# Mutating a nanobody against a bacterial M15A peptidase domain protein

A leucine, set in a loop between a proline and a glycine, marked the site on the target, a bacterial Peptidase M15A C-terminal domain-containing protein. The site also took in a helix bearing hydrophobic side chains and a second, more polar loop.

Target sequence: MITLTEYYMGRDREFPEEFEGANVEHNAKFLLHQVNGLLKSLNIDNVEVRSGWRPRVINEKVGGSSRSYHIVGRAIDIADPLGGLGIILSQNPEKLRAHQLWLEDPQKTKTWVHLDNGIRKDRESRIFLP

Starting nanobody (VHH) sequence: QVQLVETGGGLVQAGGSLRLSCVASGGAFFDLHAGWFRQAPGKERDFVAGIRLNIQMFYYQDSVKGRFTISRDNAKNTVYLQMNSLKPEDTAVYYCKAKADSKSTVGDEEMVWGRGTLVTVSS

Structure prediction before any mutation:
Amino acid sequence: MITLTEYYMGRDREFPEEFEGANVEHNAKFLLHQVNGLLKSLNIDNVEVRSGWRPRVINEKVGGSSRSYHIVGRAIDIADPLGGLGIILSQNPEKLRAHQLWLEDPQKTKTWVHLDNGIRKDRESRIFLP
Amino acid sequence: QVQLVETGGGLVQAGGSLRLSCVASGGAFFDLHAGWFRQAPGKERDFVAGIRLNIQMFYYQDSVKGRFTISRDNAKNTVYLQMNSLKPEDTAVYYCKAKADSKSTVGDEEMVWGRGTLVTVSS
């Protein structure tokens, strides 16, 4: 299961004012409840966090959108070098919906999966294009 | 350069078992990310099972959960797929996929495919 420590990647200590100001702890606790619930429903125990909370400076350095849900603790990237997790998630839209999660199209992310709890028009697939 | 060789395919009746092997050479096994994919006639290649060796992650396609088990033998640089309770719909060419990068001073990931091994499950 993913911990808050893994999700913060030490950035909560490096950028404490932004961490507090963006309400990251509240958002991250809710996000990880949803994501860990999804992983448990798929019997997936161990994953590697590729990117968790991204302060604005880090988000800019990695080329992320200024509106990225990573900035506010509402998105996570999980490593997927084989592409298998992306396939599993895309084939289980009912589980994405049950945990109120959106999956970025795995064909666009390639070696990771992006999950967020952002607000979008409902789609049966629970997959979005960036 | 990592080379992947699959063995263990063949003809088996429904309800039977097979064990596929994928032997990796030319790379460090500790960095090897390995998975099994399959391609049935007229269909696209699909995911079957995966192992992330660095974090001991094991994961499976829903249709094979409880019947197939992925494992490894570190000493032999080999990843296995134990297939039990086989069904005619498991008929496919099975491919091993693994990470080619054995060492990098600059992060570089390249995945390599084996040539495949045919599994035929008769009714």
């Amino acid at each position: 299961m993913i911990t808050l420590t893994e999700y913060y990647m030490g950035r909560d200590r490096e950028f404490p004012e932004e961490f507090e100001g963006a309400n990251v702890e509240h958002n991250a606790k809710f996000l990880l409840h949803q994501v860990n619930g999804l992983l448990k429903s798929l019997n997936i125990d161990n994953v590697e966090v590729r990117s968790g909370w991204r302060p604005r400076v880090i988000n800019e350095k990695v080329g992320g959108s200024s509106r990225s849900y990573h900035i506010v603790g509402r998105a996570i990237d999980i490593a997927d070098p084989l592409g298998g997790l992306g396939i599993i998630l895309s084939q289980n839209p009912e589980k994405l919906r049950a945990h109120q999660l959106w999956l970025e199209d795995p064909q666009k992310t390639k070696t990771w999966v992006h999950l967020d709890n952002g607000i979008r028009k409902d789609r049966e697939s629970r997959i979005f294009l960036p | 350069q990592v080379q992947l060789v699959e063995t263990g395919g063949g003809l088996v009746q429904a309800g039977g078992s097979l064990r596929l092997s994928c032997v990796a050479s030319g790379g460090a096994f500790f960095d090897l990310h390995a998975g099994w994919f399959r391609q049935a006639p007229g269909k696209e290649r699909d995911f079957v099972a995966g192992i992330r060796l660095n974090i001991q992650m094991f994961y499976y396609q829903d249709s094979v959960k409880g019947r197939f088990t992925i494992s490894r033998d570190n000493a032999k640089n080999t990843v296995y797929l134990q297939m039990n309770s086989l069904k005619p719909e498991d008929t496919a060419v099975y491919y091993c996929k693994a990470k080619a990068d054995s060492k990098s001073t600059v992060g570089d990931e390249e995945m390599v495919w084996g040539r495949g091994t045919l599994v035929t499950v008769s009714s």

Residues were numbered sequentially along each chain, without an antibody scheme. All structures and effects on binding were computational predictions, and none was measured.

At the outset, that leucine, Leu82, lay against the binder's His33 (CDR1) and Met111 (CDR3). The binder's Phe37, Phe47 and Tyr59 covered the target helix, while CDR2 ran along the polar loop. Each round mutated the working design, meaning the best design found up to that point.

## 1. H33G/N54A/I55Y

Given H33G/N54A/I55Y, the nanobody was predicted to bind far worse. Binder His33 had rested on target Pro81 and Leu82, while binder Ile55 and Asn54 had lain against target Val47 and, lightly, Glu48. The variant could not be placed reliably on the target, and the loss could not be assigned to any one mutation.

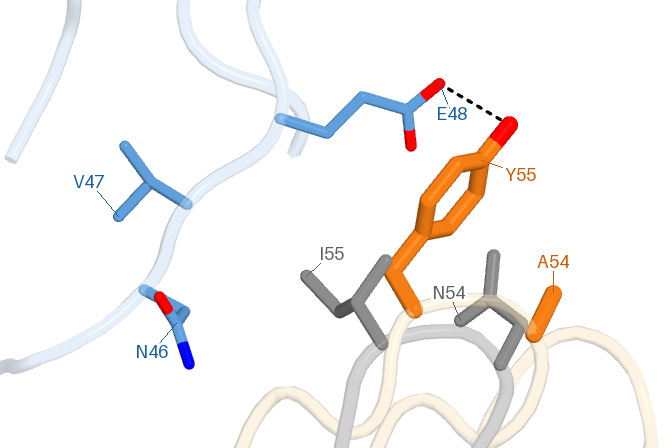
I55Y and N54A beside target Asn46, Val47 and Glu48, with old side chains in gray, new ones in orange and target residues in blue. In every panel, a dashed line is a polar contact in that particular model; the text counts only contacts that most of the models share.

## 2. A34R

The A34R variant's computed affinity was far lower than that of the working design. Ala34, in CDR1, had only grazed target Leu82, and with arginine no dependable binding mode emerged. A long, charged side chain may have been hard to accommodate in this part of the nanobody.

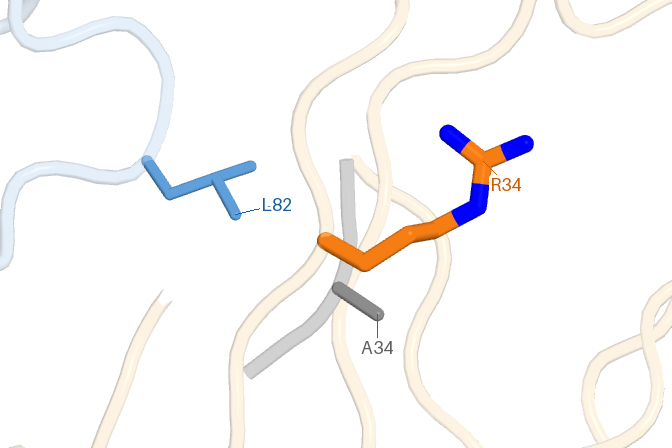
A34R shown with target Leu82.

## 3. H33D/R52F/I55G

Against H33D/R52F/I55G, the working design was expected to remain much the better binder. The mutations removed binder Arg52, which formed a salt bridge with target Glu48, along with the side chains at binder positions 33 and 55 that covered target Pro81, Leu82 and Val47. The resulting complex was uncertain, and the individual effects could not be separated.

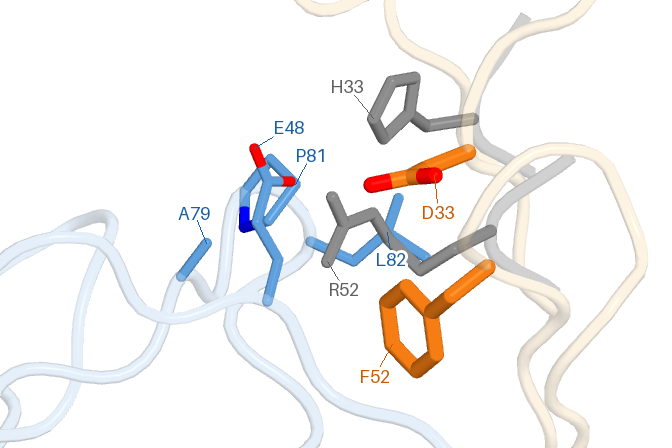
R52F and H33D, overlaid on the earlier pose, with target Glu48, Pro81 and Leu82.

## 4. M57S/S102P/T105D

In this binder, M57S/S102P/T105D reduced predicted binding. Met57, in CDR2, had lain across target Asn46 and Val47, whereas Ser102 and Thr105, in CDR3, made no lasting contact. Shortening the methionine was a plausible cause, but the variant's placement was unreliable, and a change in the shape of CDR3 could also have contributed.

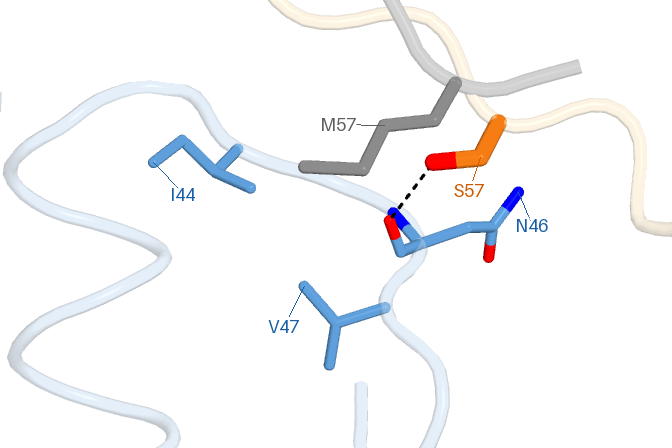
M57S beside target Ile44, Asn46 and Val47.

## 5. R52M

According to the prediction, R52M made binding far stronger, and the variant became the working design. Methionine at this CDR2 position kept the contact with target Pro81 but gave up the salt bridge to target Glu48, which now accepted a hydrogen bond from binder Asn54. A flexible, nonpolar side chain probably suited the proline ring, with the asparagine compensating at the glutamate.

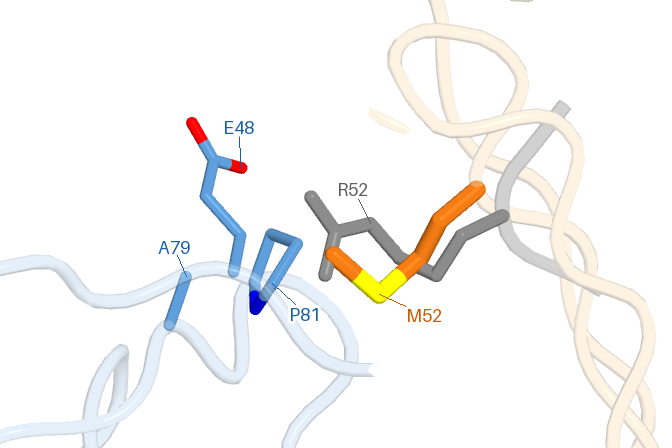
R52M with target Glu48, Ala79 and Pro81.

## 6. H33D

As for H33D, the nanobody ended up with far worse modelled binding. His33 had sat against target Pro81 and Leu82, and its replacement left no well-defined complex. In this background, which carried Met52, the carboxylate may have met a nonpolar surface with nothing to offset its charge.

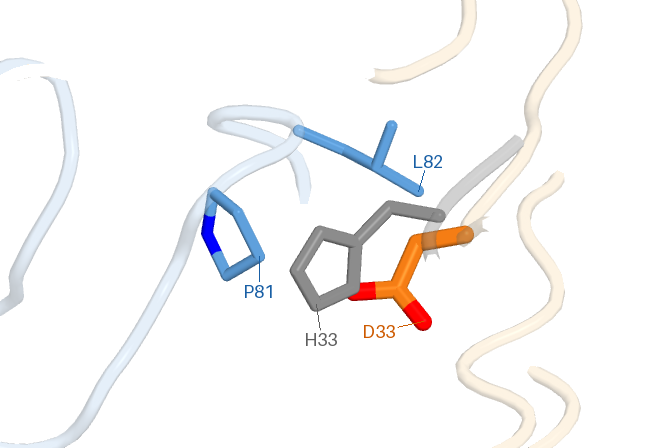
H33D next to target Pro81 and Leu82.

## 7. N54D

With N54D, the nanobody was expected to bind the target worse. Binder Asn54 had donated a hydrogen bond to target Glu48. Aspartate, similar in shape but lacking the amide donor, put a negative charge close to the glutamate and probably turned attraction into repulsion.

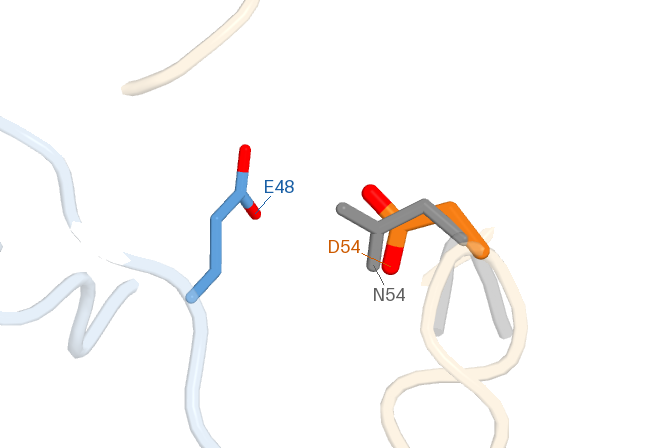
N54D shown with target Glu48.

## 8. Y59D

The predicted affinity of the Y59D variant fell far below that of the working design. Tyr59, in CDR2, had made only light contact with target Asp80, Leu82, Gly84 and Leu85, yet the variant found no convincing position. Aspartate may have left this surface uncovered while bringing a like charge toward target Asp80.

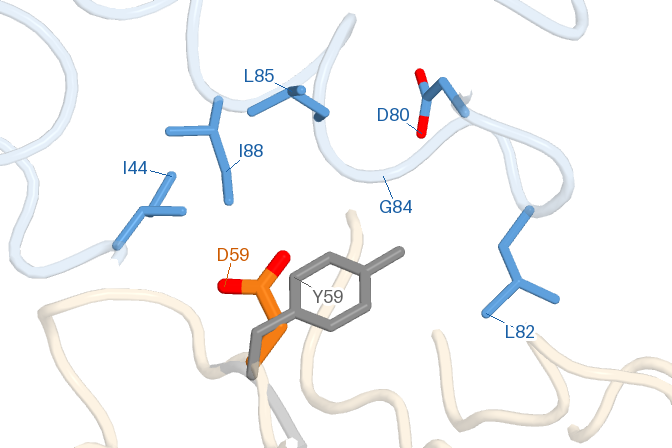
Y59D, overlaid on the earlier pose, with target Asp80, Leu82, Gly84, Leu85 and Ile88.

## 9. A34S/G35D/I51H

When A34S/G35D/I51H was introduced, the working design remained the better predicted binder by a wide margin. Binder Ala34, Gly35 and Ile51 had each brushed target Leu82, and the variant's contacts could not be established. Larger or more polar groups probably suited the surroundings of the leucine poorly, although no mutation was tested apart from the others.

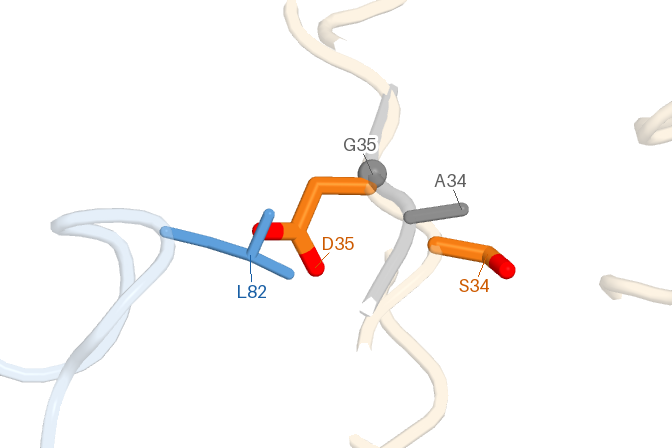
G35D and A34S, superposed on the earlier pose, with target Leu82.

## 10. D108L

In this nanobody, D108L left computed binding essentially unaltered and was not retained. Neither aspartate nor leucine at this CDR3 position engaged the target consistently, which probably explained why so marked a chemical change mattered so little.

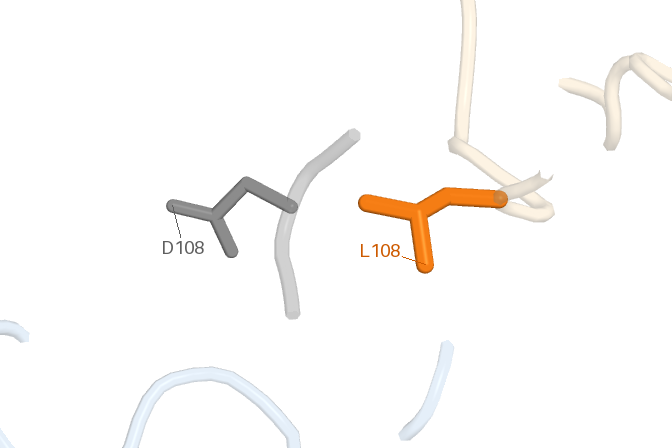
D108L, with the old binder laid onto the new pose and no target residue near enough to draw.

## 11. M52R/N54K/I55R

M52R/N54K/I55R was predicted to make binding stronger, and all three mutations entered the working design. The restored binder Arg52 again formed a salt bridge with target Glu48, while Lys54 lost the asparagine's hydrogen bond and found no stable partner.

Binder Ile55 had lain along target Asn46, Val47 and Glu48. Arginine kept its backbone hydrogen bond to Asn46 and its contact with Glu48, and added hydrogen bonds to the target backbone at Asn46 and Val47 and a salt bridge to target Glu6. The backbone of binder Gln56 also bonded to target Asn46. Long, positive hydrogen bond donors appeared to suit this acidic region, though the gain belonged to the set as a whole.

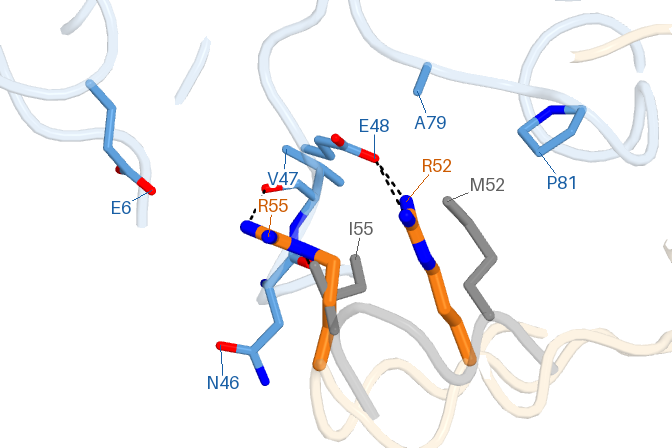
I55R and M52R with target Glu6, Asn46, Val47, Glu48 and Pro81.

## 12. G50V

With G50V, the nanobody ended up binding far worse in the prediction. Gly50, in CDR2, had scarcely reached target Leu82, whereas valine pressed against it, and binder Phe37 and Tyr59 gained hydrophobic contacts too. However, binder Arg55 lost its hydrogen bonds to the target backbone at Asn46 and Val47 and its packing against Glu48. The added bulk seemingly shifted CDR2, at a cost that the new contacts did not repay.

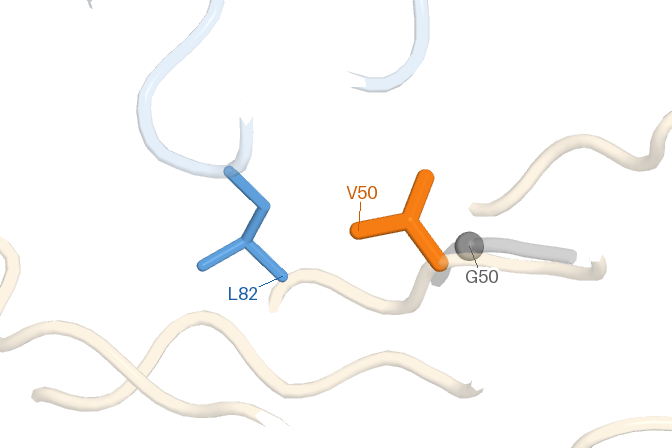
G50V beside target Leu82.

## 13. G35P

Given G35P, the binder was expected to hold the target far more weakly. Gly35, in CDR1, had just touched target Leu82, and the proline variant yielded no trustworthy complex. Proline adds bulk, restricts the backbone and removes an amide hydrogen, any of which might have distorted the surface facing the leucine.

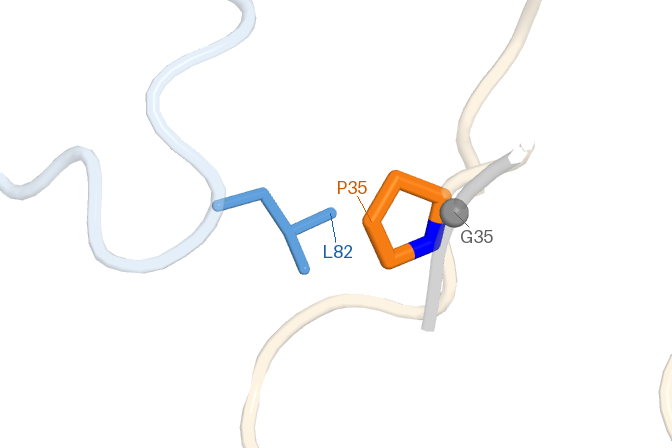
G35P, overlaid on the earlier pose, with target Leu82.

## 14. H33D

The H33D variant's predicted affinity was higher than that of the working design, and the mutation was kept. Aspartate touched target Pro81 and Leu82 more lightly than histidine had, and binder Lys97 no longer lay against Leu82. In exchange, binder Arg52 settled onto target Pro81, and binder Tyr59 onto target Ile88.

The same mutation had been strongly unfavorable in round 6, and the two backgrounds differed only by M52R/N54K/I55R. The more positive CDR2 may have balanced the carboxylate, although the contacts with the target did not establish this.

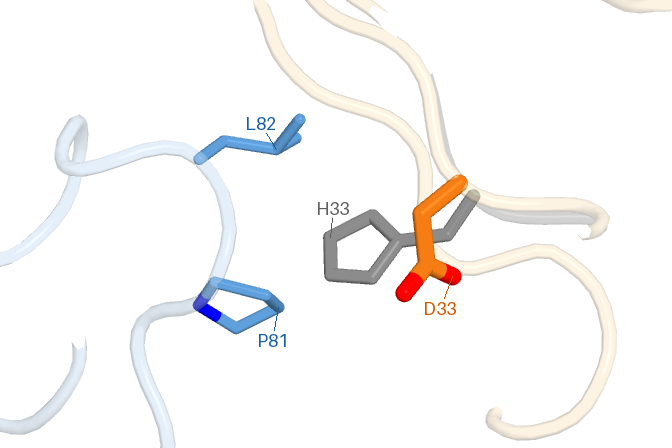
H33D shown with target Pro81 and Leu82.

## 15. G50S

Compared with G50S, the working design was predicted to stay by far the better binder. Serine, like glycine, only skimmed target Leu82. Binder Arg55 gained a salt bridge to target Glu48, and binder Tyr59 and Lys97 gained contacts with target Asn46 and Leu82, respectively. Yet Arg55 lost its hydrogen bonds to the target backbone, and binder Gln56 its bond to Asn46. Valine had broken the same Arg55 bonds, suggesting that even a small side chain at position 50 disturbed the alignment of CDR2.

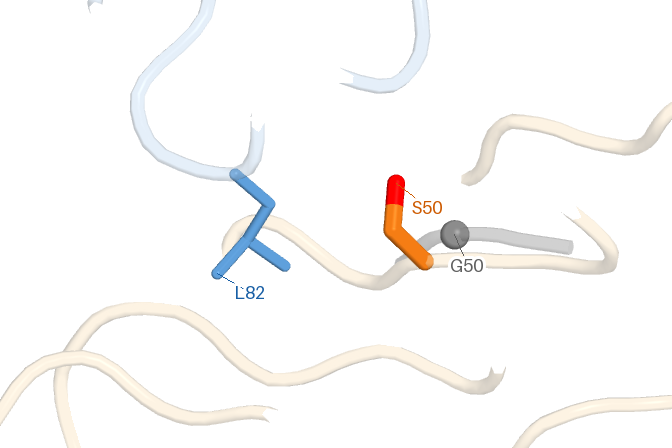
G50S next to target Leu82.

## The final design and the preferences of the target

The best design overall came from round 14 and was predicted to bind far better than the starting nanobody. It carried H33D/N54K/I55R, position 52 having returned to arginine, and its interface was modelled with confidence.

Final sequence: QVQLVETGGGLVQAGGSLRLSCVASGGAFFDLDAGWFRQAPGKERDFVAGIRLKRQMFYYQDSVKGRFTISRDNAKNTVYLQMNSLKPEDTAVYYCKAKADSKSTVGDEEMVWGRGTLVTVSS

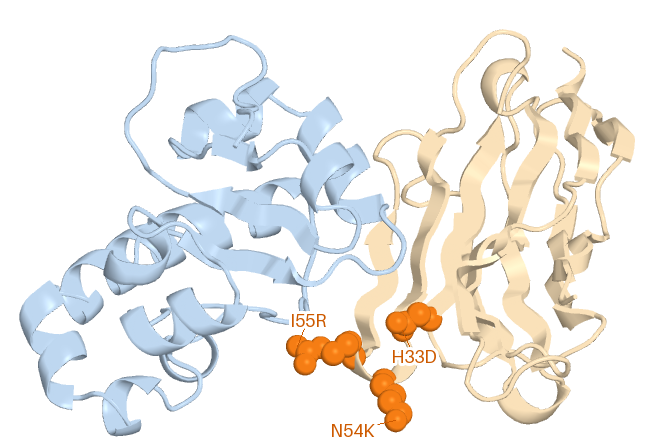
The whole final complex, with the target in pale blue, the binder in pale orange and the side chains changed by H33D/N54K/I55R as orange spheres.

Along the target's polar loop, the predictions favored a positive CDR2 rich in hydrogen bond donors. Binder Arg52 paired with target Glu48, binder Arg55 bonded to the backbone of target Asn46 and Val47, and binder Gln56 and Met57 added a backbone hydrogen bond and nonpolar cover. Methionine also served at position 52 when Asn54 attended to the glutamate.

Around target Leu82, they favored small binder residues (Ala34, Gly35 and Gly50), with Met111 supplying hydrophobic contact and Lys97 bonding to the leucine's backbone. The target helix at Gly84, Ile87 and Ile88 was met by the binder's aromatic Phe37, Phe47 and Tyr59, of which only the tyrosine was tested. Framework Asp46 and Lys65, also untested, formed hydrogen bonds to target Gln91 and the backbone of target Leu42.

The predictions argued against aspartate at binder positions 54 and 59, arginine at 34, proline at 35, and valine or serine at 50. Aspartate at position 33 was favored only in the company of Arg52, Lys54 and Arg55.